Antibody mutations against a Thermoanaerobaculum SCP2 domain

The antibody Fv covers a patch of helices and connecting loops toward the C-terminal end of an SCP2 domain-containing protein from Thermoanaerobaculum. This surface combines exposed phenylalanine and methionine side chains with accessible backbone groups and several polar or charged residues. All structures and outcomes here come from computation, and none from measurement.

Target sequence: MELAKLFSQEGGEALRAAINAQERWQKEAAGWTAALGLVVEQSAGSQALLVKLENGTCQEVRPVAEAELEHADFVLRGSESLWRGILSGQVDPVGAVFMGKLKVARGNVMALSARTGAARLLLETAKGVLEGLA

Starting Fv: VH: EVQLVESGGGLVQPGGSLRLSCAASGFTLSSYNISWVRQAPGKGLEWVASINAPSGYTDYADSVKGRFTISADTSKNTAYLQMNSLRAEDTAVYYCARDKEDDFPFALWGQGTLVTVSS VL: DIQMTQSPSSLSASVGDRVTITCRASQDIGDDLAWYQQKPGKAPKLLIYSTDNLESGVPSRFSGSGSGTDFTLTISSLQPEDFATYYCQQYSGNIYTFGQGTKVEIK

The two are predicted to dock like this:
Amino acid sequence: MELAKLFSQEGGEALRAAINAQERWQKEAAGWTAALGLVVEQSAGSQALLVKLENGTCQEVRPVAEAELEHADFVLRGSESLWRGILSGQVDPVGAVFMGKLKVARGNVMALSARTGAARLLLETAKGVLEGLA
Amino acid sequence: EVQLVESGGGLVQPGGSLRLSCAASGFTLSSYNISWVRQAPGKGLEWVASINAPSGYTDYADSVKGRFTISADTSKNTAYLQMNSLRAEDTAVYYCARDKEDDFPFALWGQGTLVTVSS
Amino acid sequence: DIQMTQSPSSLSASVGDRVTITCRASQDIGDDLAWYQQKPGKAPKLLIYSTDNLESGVPSRFSGSGSGTDFTLTISSLQPEDFATYYCQQYSGNIYTFGQGTKVEIK
């Protein structure tokens, strides 16, 4: 599983389109306006994906430098192996946050927990996108 | 002194129950994940369960899921393992362990407490 | 579950020998691999974390290497106090697994 395929312009656009096509997304993300950062730690830096939501619609998903996440509402940071486990479905991301393995590097954990259903669906959809790009 | 001390081990019949305690001193449980790891006589190490005390989040090995419950009482700075429906294969020394301060391998271990499940 | 397979199960060695123990994961665990030493009647002791980081107080003759699925613990010059059982452990996700152990015995 190559995370670089998801953390690309093509992967980001595929995720944006796929999440907006999910019927469950309409309910889970209703009214949510937020900028989210997904950060993969690597030995020589990081990879990051910006996800912009406006009133429940995913407007943009694109790779960014980590510095571009300075103004994101939430940033989730974890190791490459942790993200591989999450995106393969072997690691529960909610459990990873609570065990301290997936860091909420930016944003309030309580505020993010109000959107657990949307966050989980986003990651489930990202799994499907990544599998389709392989 | 930073330490973990297990207690509550003993002899129990199959189908019985036992509660283990893991008392922490020199640090607060609220800052760490606490795990139970067991070792059957002459065998290797097997992770059993973990808890993040602040959140109450728990995870279990498949071999004990549904039978064992890990918990923590932060007011007593103590973690617990409630073991129900015990089987002979649960016979082991049970260690409690704490993760490393900014990483997740087990940096601090107690001395262990022996649980023997036998007719 | 991620399976961890150690090789060999046991070995005999002399003081001064270079000892190598391997550990294989059934899937990619990145660098989330630890090594433990256990002496009879004692709790395990963390030696190495994140594949190659030496825990404080552990002698420099111990080293770790590898990535992904294949990992190695090396003892460059075996000392009398190093006769013990060694375990690898993955901590890549929310559950953990240990290798079956490698017993290092005096020849």
């Amino acid at each position: 599983m190559e995370l670089a395929k998801l953390f690309s312009q093509e992967g980001g656009e595929a995720l944006r389109a796929a999440i907006n096509a999910q019927e469950r997304w309409q309910k889970e993300a209703a009214g949510w306006t937020a900028a989210l950062g997904l950060v993969v730690e690597q030995s020589a830096g990081s990879q990051a994906l910006l996800v912009k939501l406006e009133n429940g619609t995913c407007q943009e998903v694109r790779p960014v430098a980590e510095a571009e996440l300075e103004h994101a509402d939430f940033v989730l940071r974890g190791s490459e192996s942790l993200w591989r486990g999450i995106l393969s479905g072997q690691v529960d991301p909610v459990g990873a946050v609570f065990m301290g393995k997936l860091k909420v590097a930016r944003g309030n954990v309580m505020a993010l927990s109000a959107r657990t259903g949307a966050a989980r669906l986003l990651l489930e959809t990202a799994k499907g996108v990544l599998e389709g790009l392989a | 002194e930073v330490q973990l001390v297990e207690s509550g081990g003993g002899l129990v019949q199959p189908g019985g129950s036992l509660r283990l305690s893991c008392a922490a001193s020199g640090f607060t449980l609220s800052s760490y994940n606490i795990s139970w790891v067991r070792q059957a006589p002459g065998k290797g190490l097997e992770w059993v369960a973990s808890i993040n005390a602040p959140s109450g989040y728990t995870d279990y090995a498949d071999s004990v899921k549904g039978r064992f419950t890990i918990s923590a009482d932060t007011s007593k700075n103590t973690a617990y393992l409630q073991m129900n429906s015990l089987r002979a294969e649960d016979t082991a020394v049970y260690y409690c362990a704490r993760d490393k301060e900014d990483d997740f391998p087990f940096a601090l271990w107690g001395q262990g407490t022996l649980v023997t499940v036998s007719s | 579950d991620i399976q961890m397979t150690q090789s060999p199960s046991s070995l005999s060695a002399s003081v001064g020998d270079r000892v190598t123990i391997t550990c294989r994961a059934s899937q990619d665990i990145g660098d989330d691999l630890a090594w433990y030493q256990q002496k009879p009647g004692k709790a395990p002791k963390l030696l190495i974390y994140s594949t190659d980081n030496l825990e404080s107080g552990v002698p420099s003759r111990f080293s770790g290497s590898g990535s992904g699925t294949d990992f190695t613990l090396t003892i460059s010059s075996l000392q009398p106090e190093d006769f013990a059982t060694y375990y690898c452990q993955q901590y890549s996700g929310n559950i953990y697994t240990f290798g079956q152990g490698t017993k290092v015995e005096i020849k």

HC and LC denote the heavy and light chains, and residues are numbered sequentially along each chain. At the start, HC lies over target F98 and M99, while LC makes hydrogen bonds to target S81, Q90, D92 and K101. Each mutant is compared with the parent, meaning the best design up to that point.

1. HC S55W, in CDR-H2, is predicted to be damaging. The parent's small serine rests against target F98. Tryptophan could in principle stack with that ring, but the mutant cannot be placed reliably on the target, so its contacts are unknown. The indole may be too large for the space.

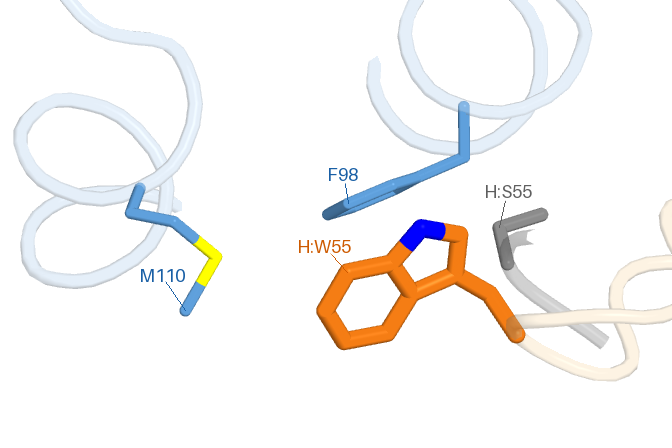
HC S55W near target F98 and M110, with the old side chain in gray, the new one in orange and target residues in blue. These views use one predicted model apiece and draw its polar contacts as dashes; a bond that most other predictions lack is treated as absent in the text.

2. LC I95Y, in CDR-L3, underperforms in silico. The isoleucine has no consistent contact with the target, and the tyrosine mutant has no dependable binding mode, so contacts do not explain the result. One possibility is that the ring disturbs the loop, where nearby residues hold target D92 and K101.

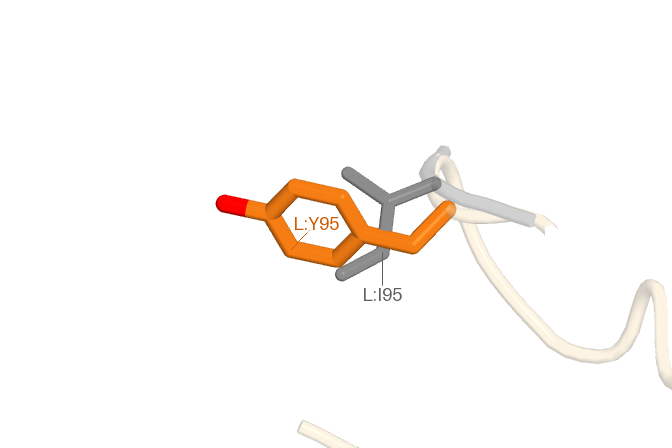
LC I95Y, with no target residue near enough to be drawn.

3. With HC Y57H, in CDR-H2, predicted affinity falls sharply. The tyrosine lies across target G95, F98 and M99, a largely nonpolar surface suited to a broad ring. The mutant's placement is uncertain, but histidine is smaller and more polar and probably covers this patch less well.

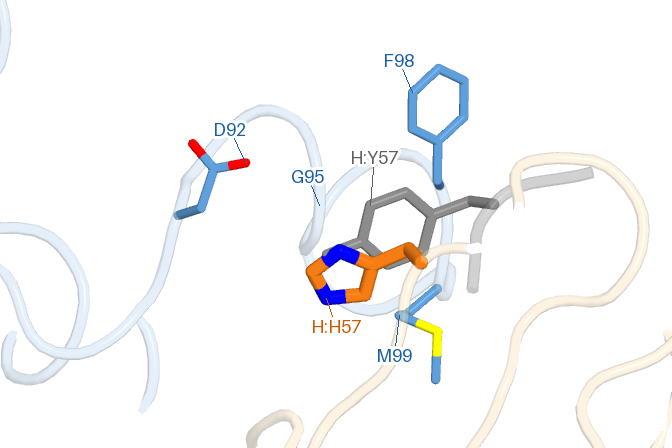
HC Y57H with target D92, G95, F98 and M99.

4. For LC N94R, in CDR-L3, the predicted effect is negative. The asparagine hydrogen-bonds to the backbone of target D92. Arginine might seem a good partner for an aspartate, yet no convincing complex emerges. Its length, or its positive charge close to target K101, may suit the site poorly.

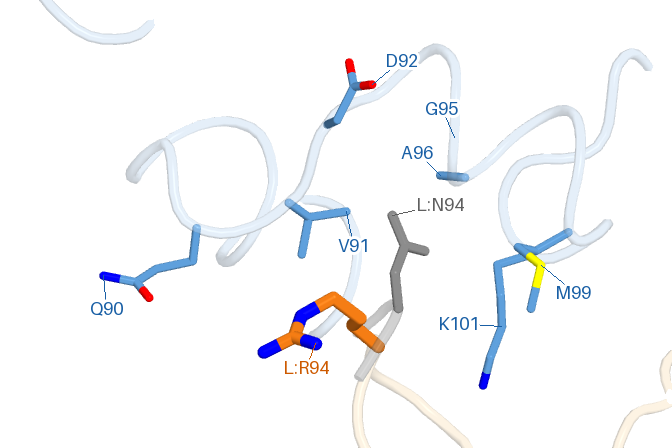
LC N94R among target residues including D92, G95, M99 and K101.

5. HC N52Y, in CDR-H2, lowers predicted affinity. The asparagine hydrogen-bonds to the backbone of target F98 and sits against F98 and M99. The model does not settle on a position for the mutant. A long tyrosine side chain plausibly cannot reproduce this close polar contact.

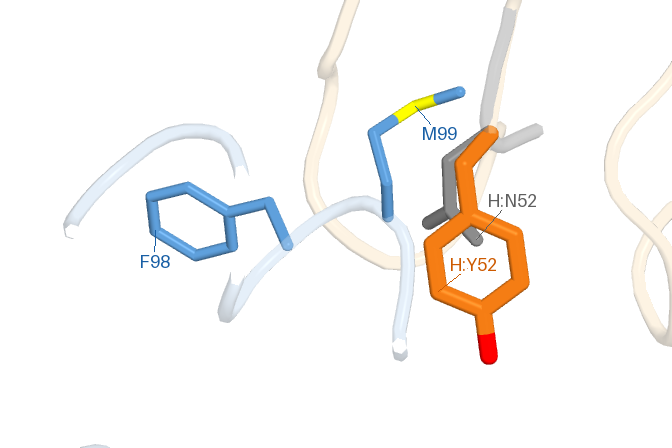
HC N52Y, overlaid on the parent's pose, beside target F98 and M99.

6. HC N33E, in CDR-H1, is predicted to be severely damaging. The asparagine touches target M99 and hydrogen-bonds to its backbone, whereas the mutant yields no trustworthy pose. Glutamate is longer, normally cannot donate a hydrogen bond and brings a charge next to a nonpolar side chain, any of which could contribute.

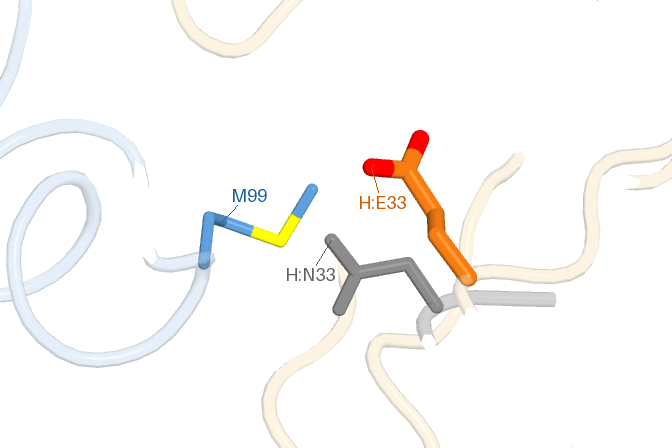
HC N33E next to target M99.

7. HC N33W underperforms by a wide margin in silico. Tryptophan offers more nonpolar surface for target M99, but it replaces the amide that bonds to the backbone there, and the complex is again unresolved. Crowding is a plausible cause.

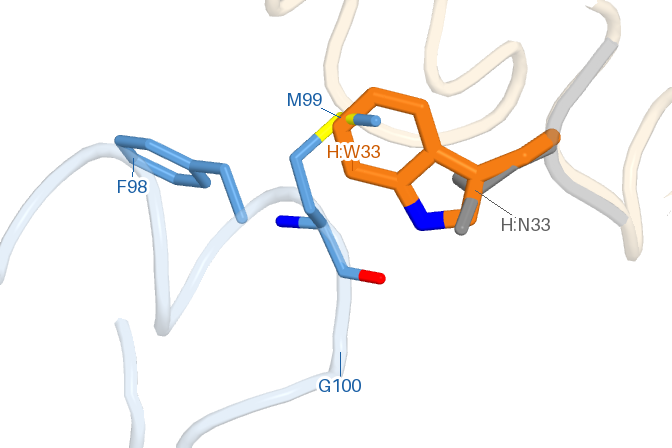
HC N33W, superimposed on the parent's pose, with target F98, M99 and G100.

8. With HC N33Y, the predicted effect is strongly negative. Tyrosine can donate a hydrogen bond, but from much farther out than asparagine, and the mutant's contacts cannot be assigned. All three replacements are larger than the original, suggesting that a compact amide fits best against target M99.

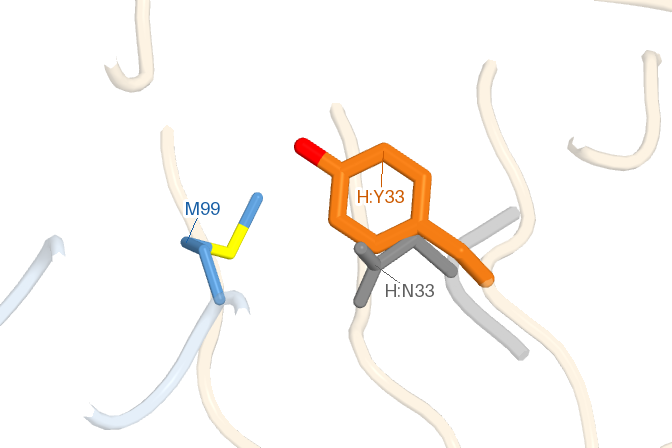
HC N33Y beside target M99.

9. LC Q27T, in CDR-L1, is predicted to be tolerated, with essentially no change. The glutamine hydrogen-bonds to target Q90, while the shorter threonine makes no lasting contact. The bond from LC N94 to the target D92 backbone also disappears, so neither bond seems decisive in this background. The starting design remains the parent.

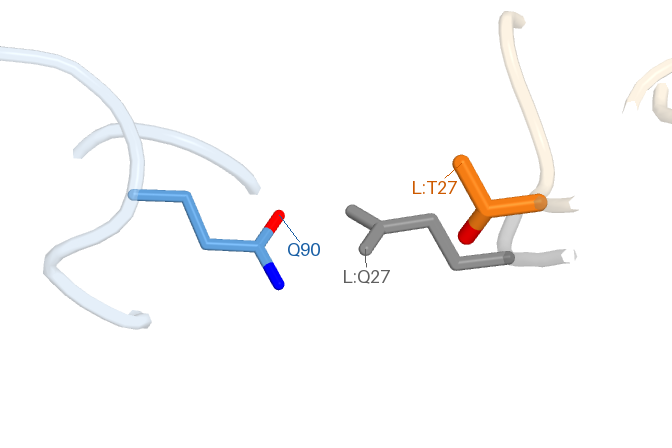
LC Q27T near target Q90.

10. HC E101G, in CDR-H3, outperforms the parent in silico. Neither residue has a regular contact with the target, so the contacts offer no explanation. Glycine may let the loop adopt a better shape, or removing a charge from this acidic stretch may help. The mutation is carried forward.

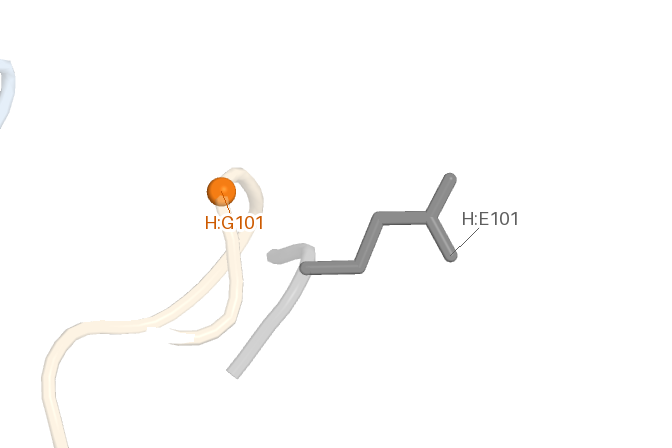
HC E101G, with no target residue within drawing distance.

11. With LC S92L, in CDR-L3, predicted affinity rises. Serine only grazes target S81 and L82, whereas leucine packs against both, probably burying more nonpolar surface on that helix. Elsewhere, HC Y57 gains a hydrogen bond to target D92, LC N94 meets target G95, and LC Q27 trades its bond to target Q90 for packing. HC F104 loses contact with target G100 and K101. The new parent carries both HC E101G and LC S92L.

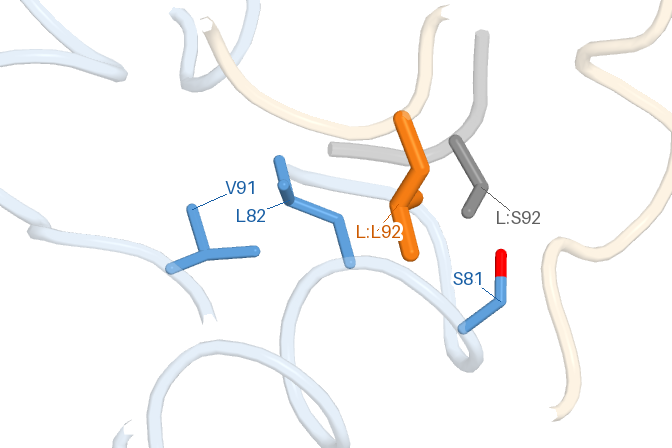
LC S92L with target S81, L82 and V91.

12. HC D102Y, in CDR-H3, is predicted to be damaging. The aspartate brushes target G100 and K101, and the tyrosine makes only a similarly marginal contact with target K103. These contacts explain little, although losing a negative charge near two lysines could be unfavorable. The aspartate stays.

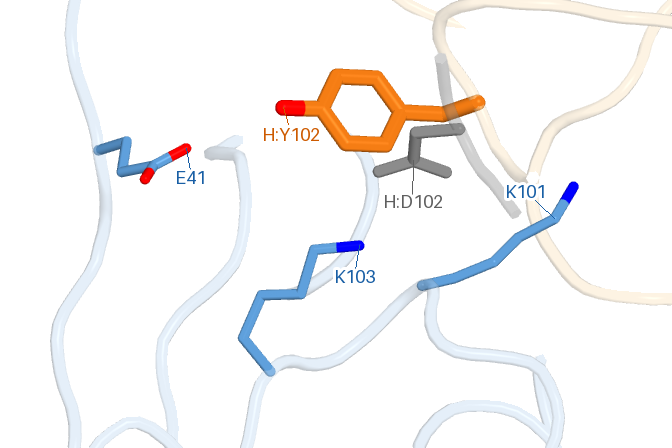
HC D102Y near target E41, K101 and K103.

13. For LC L92A, the predicted effect is negative. Alanine gives up the leucine's packing on target S81 and L82, while LC Q27 loses target Q90 and LC N94 loses target G95 and M99. HC F104 regains target G100 and K101, and LC Y96 hydrogen-bonds to that lysine, but these gains do not compensate. Since serine and alanine both trail leucine, this position appears to need enough nonpolar bulk to reach the helix. Leucine is retained.

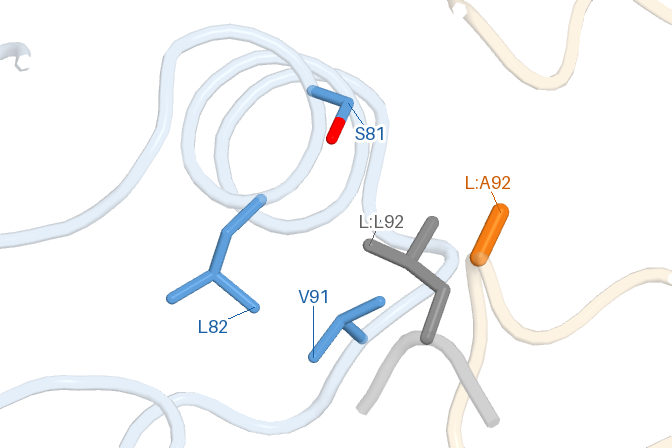
LC L92A with target S81, L82 and V91.

14. HC Y57L causes a large fall in predicted affinity. In this parent, the tyrosine hydrogen-bonds to target D92 and covers target V94, G95, F98 and M99; leucine keeps only G95 and F98. The loss comes despite HC F104 returning to target G100 and K101 and a new salt bridge between LC D28 and target R84. Together with the histidine result, this suggests that tyrosine's breadth and reach matter, and that a smaller ring or an aliphatic group is not enough.

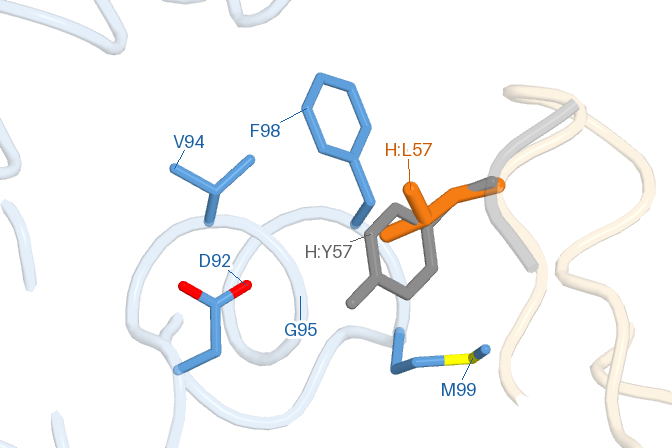
HC Y57L against target D92, V94, G95, F98 and M99.

15. LC N94Q is predicted to be advantageous. The parent's asparagine touches target G95 and M99. Glutamine keeps both contacts, adds packing on target D92 and hydrogen-bonds to its backbone. One extra methylene seems to provide useful reach without the bulk or charge of arginine, which was tested in an earlier parent. LC D28 and the LC G30 backbone also gain hydrogen bonds to target S81, and LC Y96 exchanges packing on target K101 for a hydrogen bond. HC Y57 loses its bond to target D92, so that bond appears dispensable. The mutation is kept.

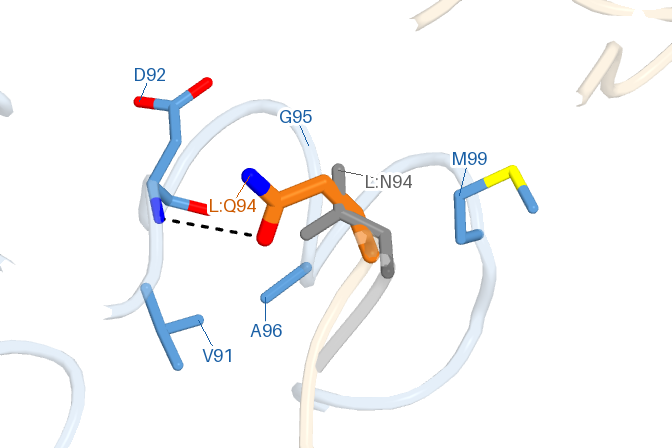
LC N94Q with target V91, D92, G95, A96 and M99.

The best design combines HC E101G, LC S92L and LC N94Q. It far outperforms the starting Fv in silico, and its interface is modelled with confidence.

Final Fv: VH: EVQLVESGGGLVQPGGSLRLSCAASGFTLSSYNISWVRQAPGKGLEWVASINAPSGYTDYADSVKGRFTISADTSKNTAYLQMNSLRAEDTAVYYCARDKGDDFPFALWGQGTLVTVSS VL: DIQMTQSPSSLSASVGDRVTITCRASQDIGDDLAWYQQKPGKAPKLLIYSTDNLESGVPSRFSGSGSGTDFTLTISSLQPEDFATYYCQQYLGQIYTFGQGTKVEIK

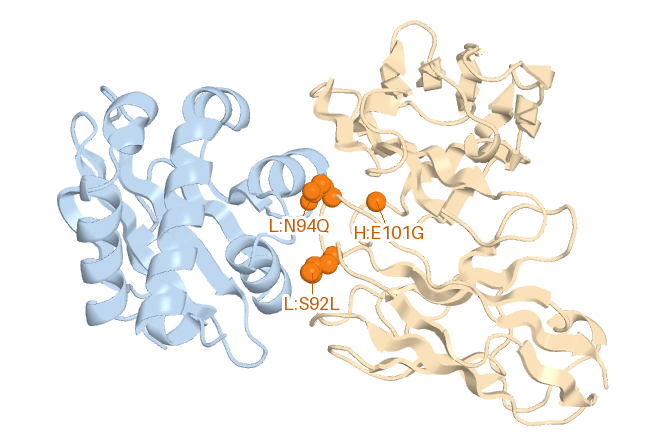
The final complex, with the target in pale blue, the binder in pale orange and the side chains that differ from the start as orange spheres.

Against this target, the predictions favor a close HC fit around target F98 and M99. That means asparagines at HC 33 and 52 to bond to the target backbone, a small serine at HC 55, and tyrosine at HC 57 spanning target G95, F98 and M99. On LC, they favor leucine at 92 against target S81 and L82, and a neutral glutamine at 94 reaching the target D92 backbone. In CDR-H3, glycine is preferred to glutamate at HC 101, for reasons that remain unclear.

The final model also holds target K101 through the LC Y91 and G93 backbones, LC Y96 and HC F104, and pairs LC D28 with target R84, although none of these positions is tested by mutation. LC 27 appears more permissive, accepting threonine. The predictions argue against large aromatics at HC 33, 52, 55 and 102 or LC 95, against glutamate at HC 33 or arginine at LC 94, and against smaller side chains at HC 57 or LC 92.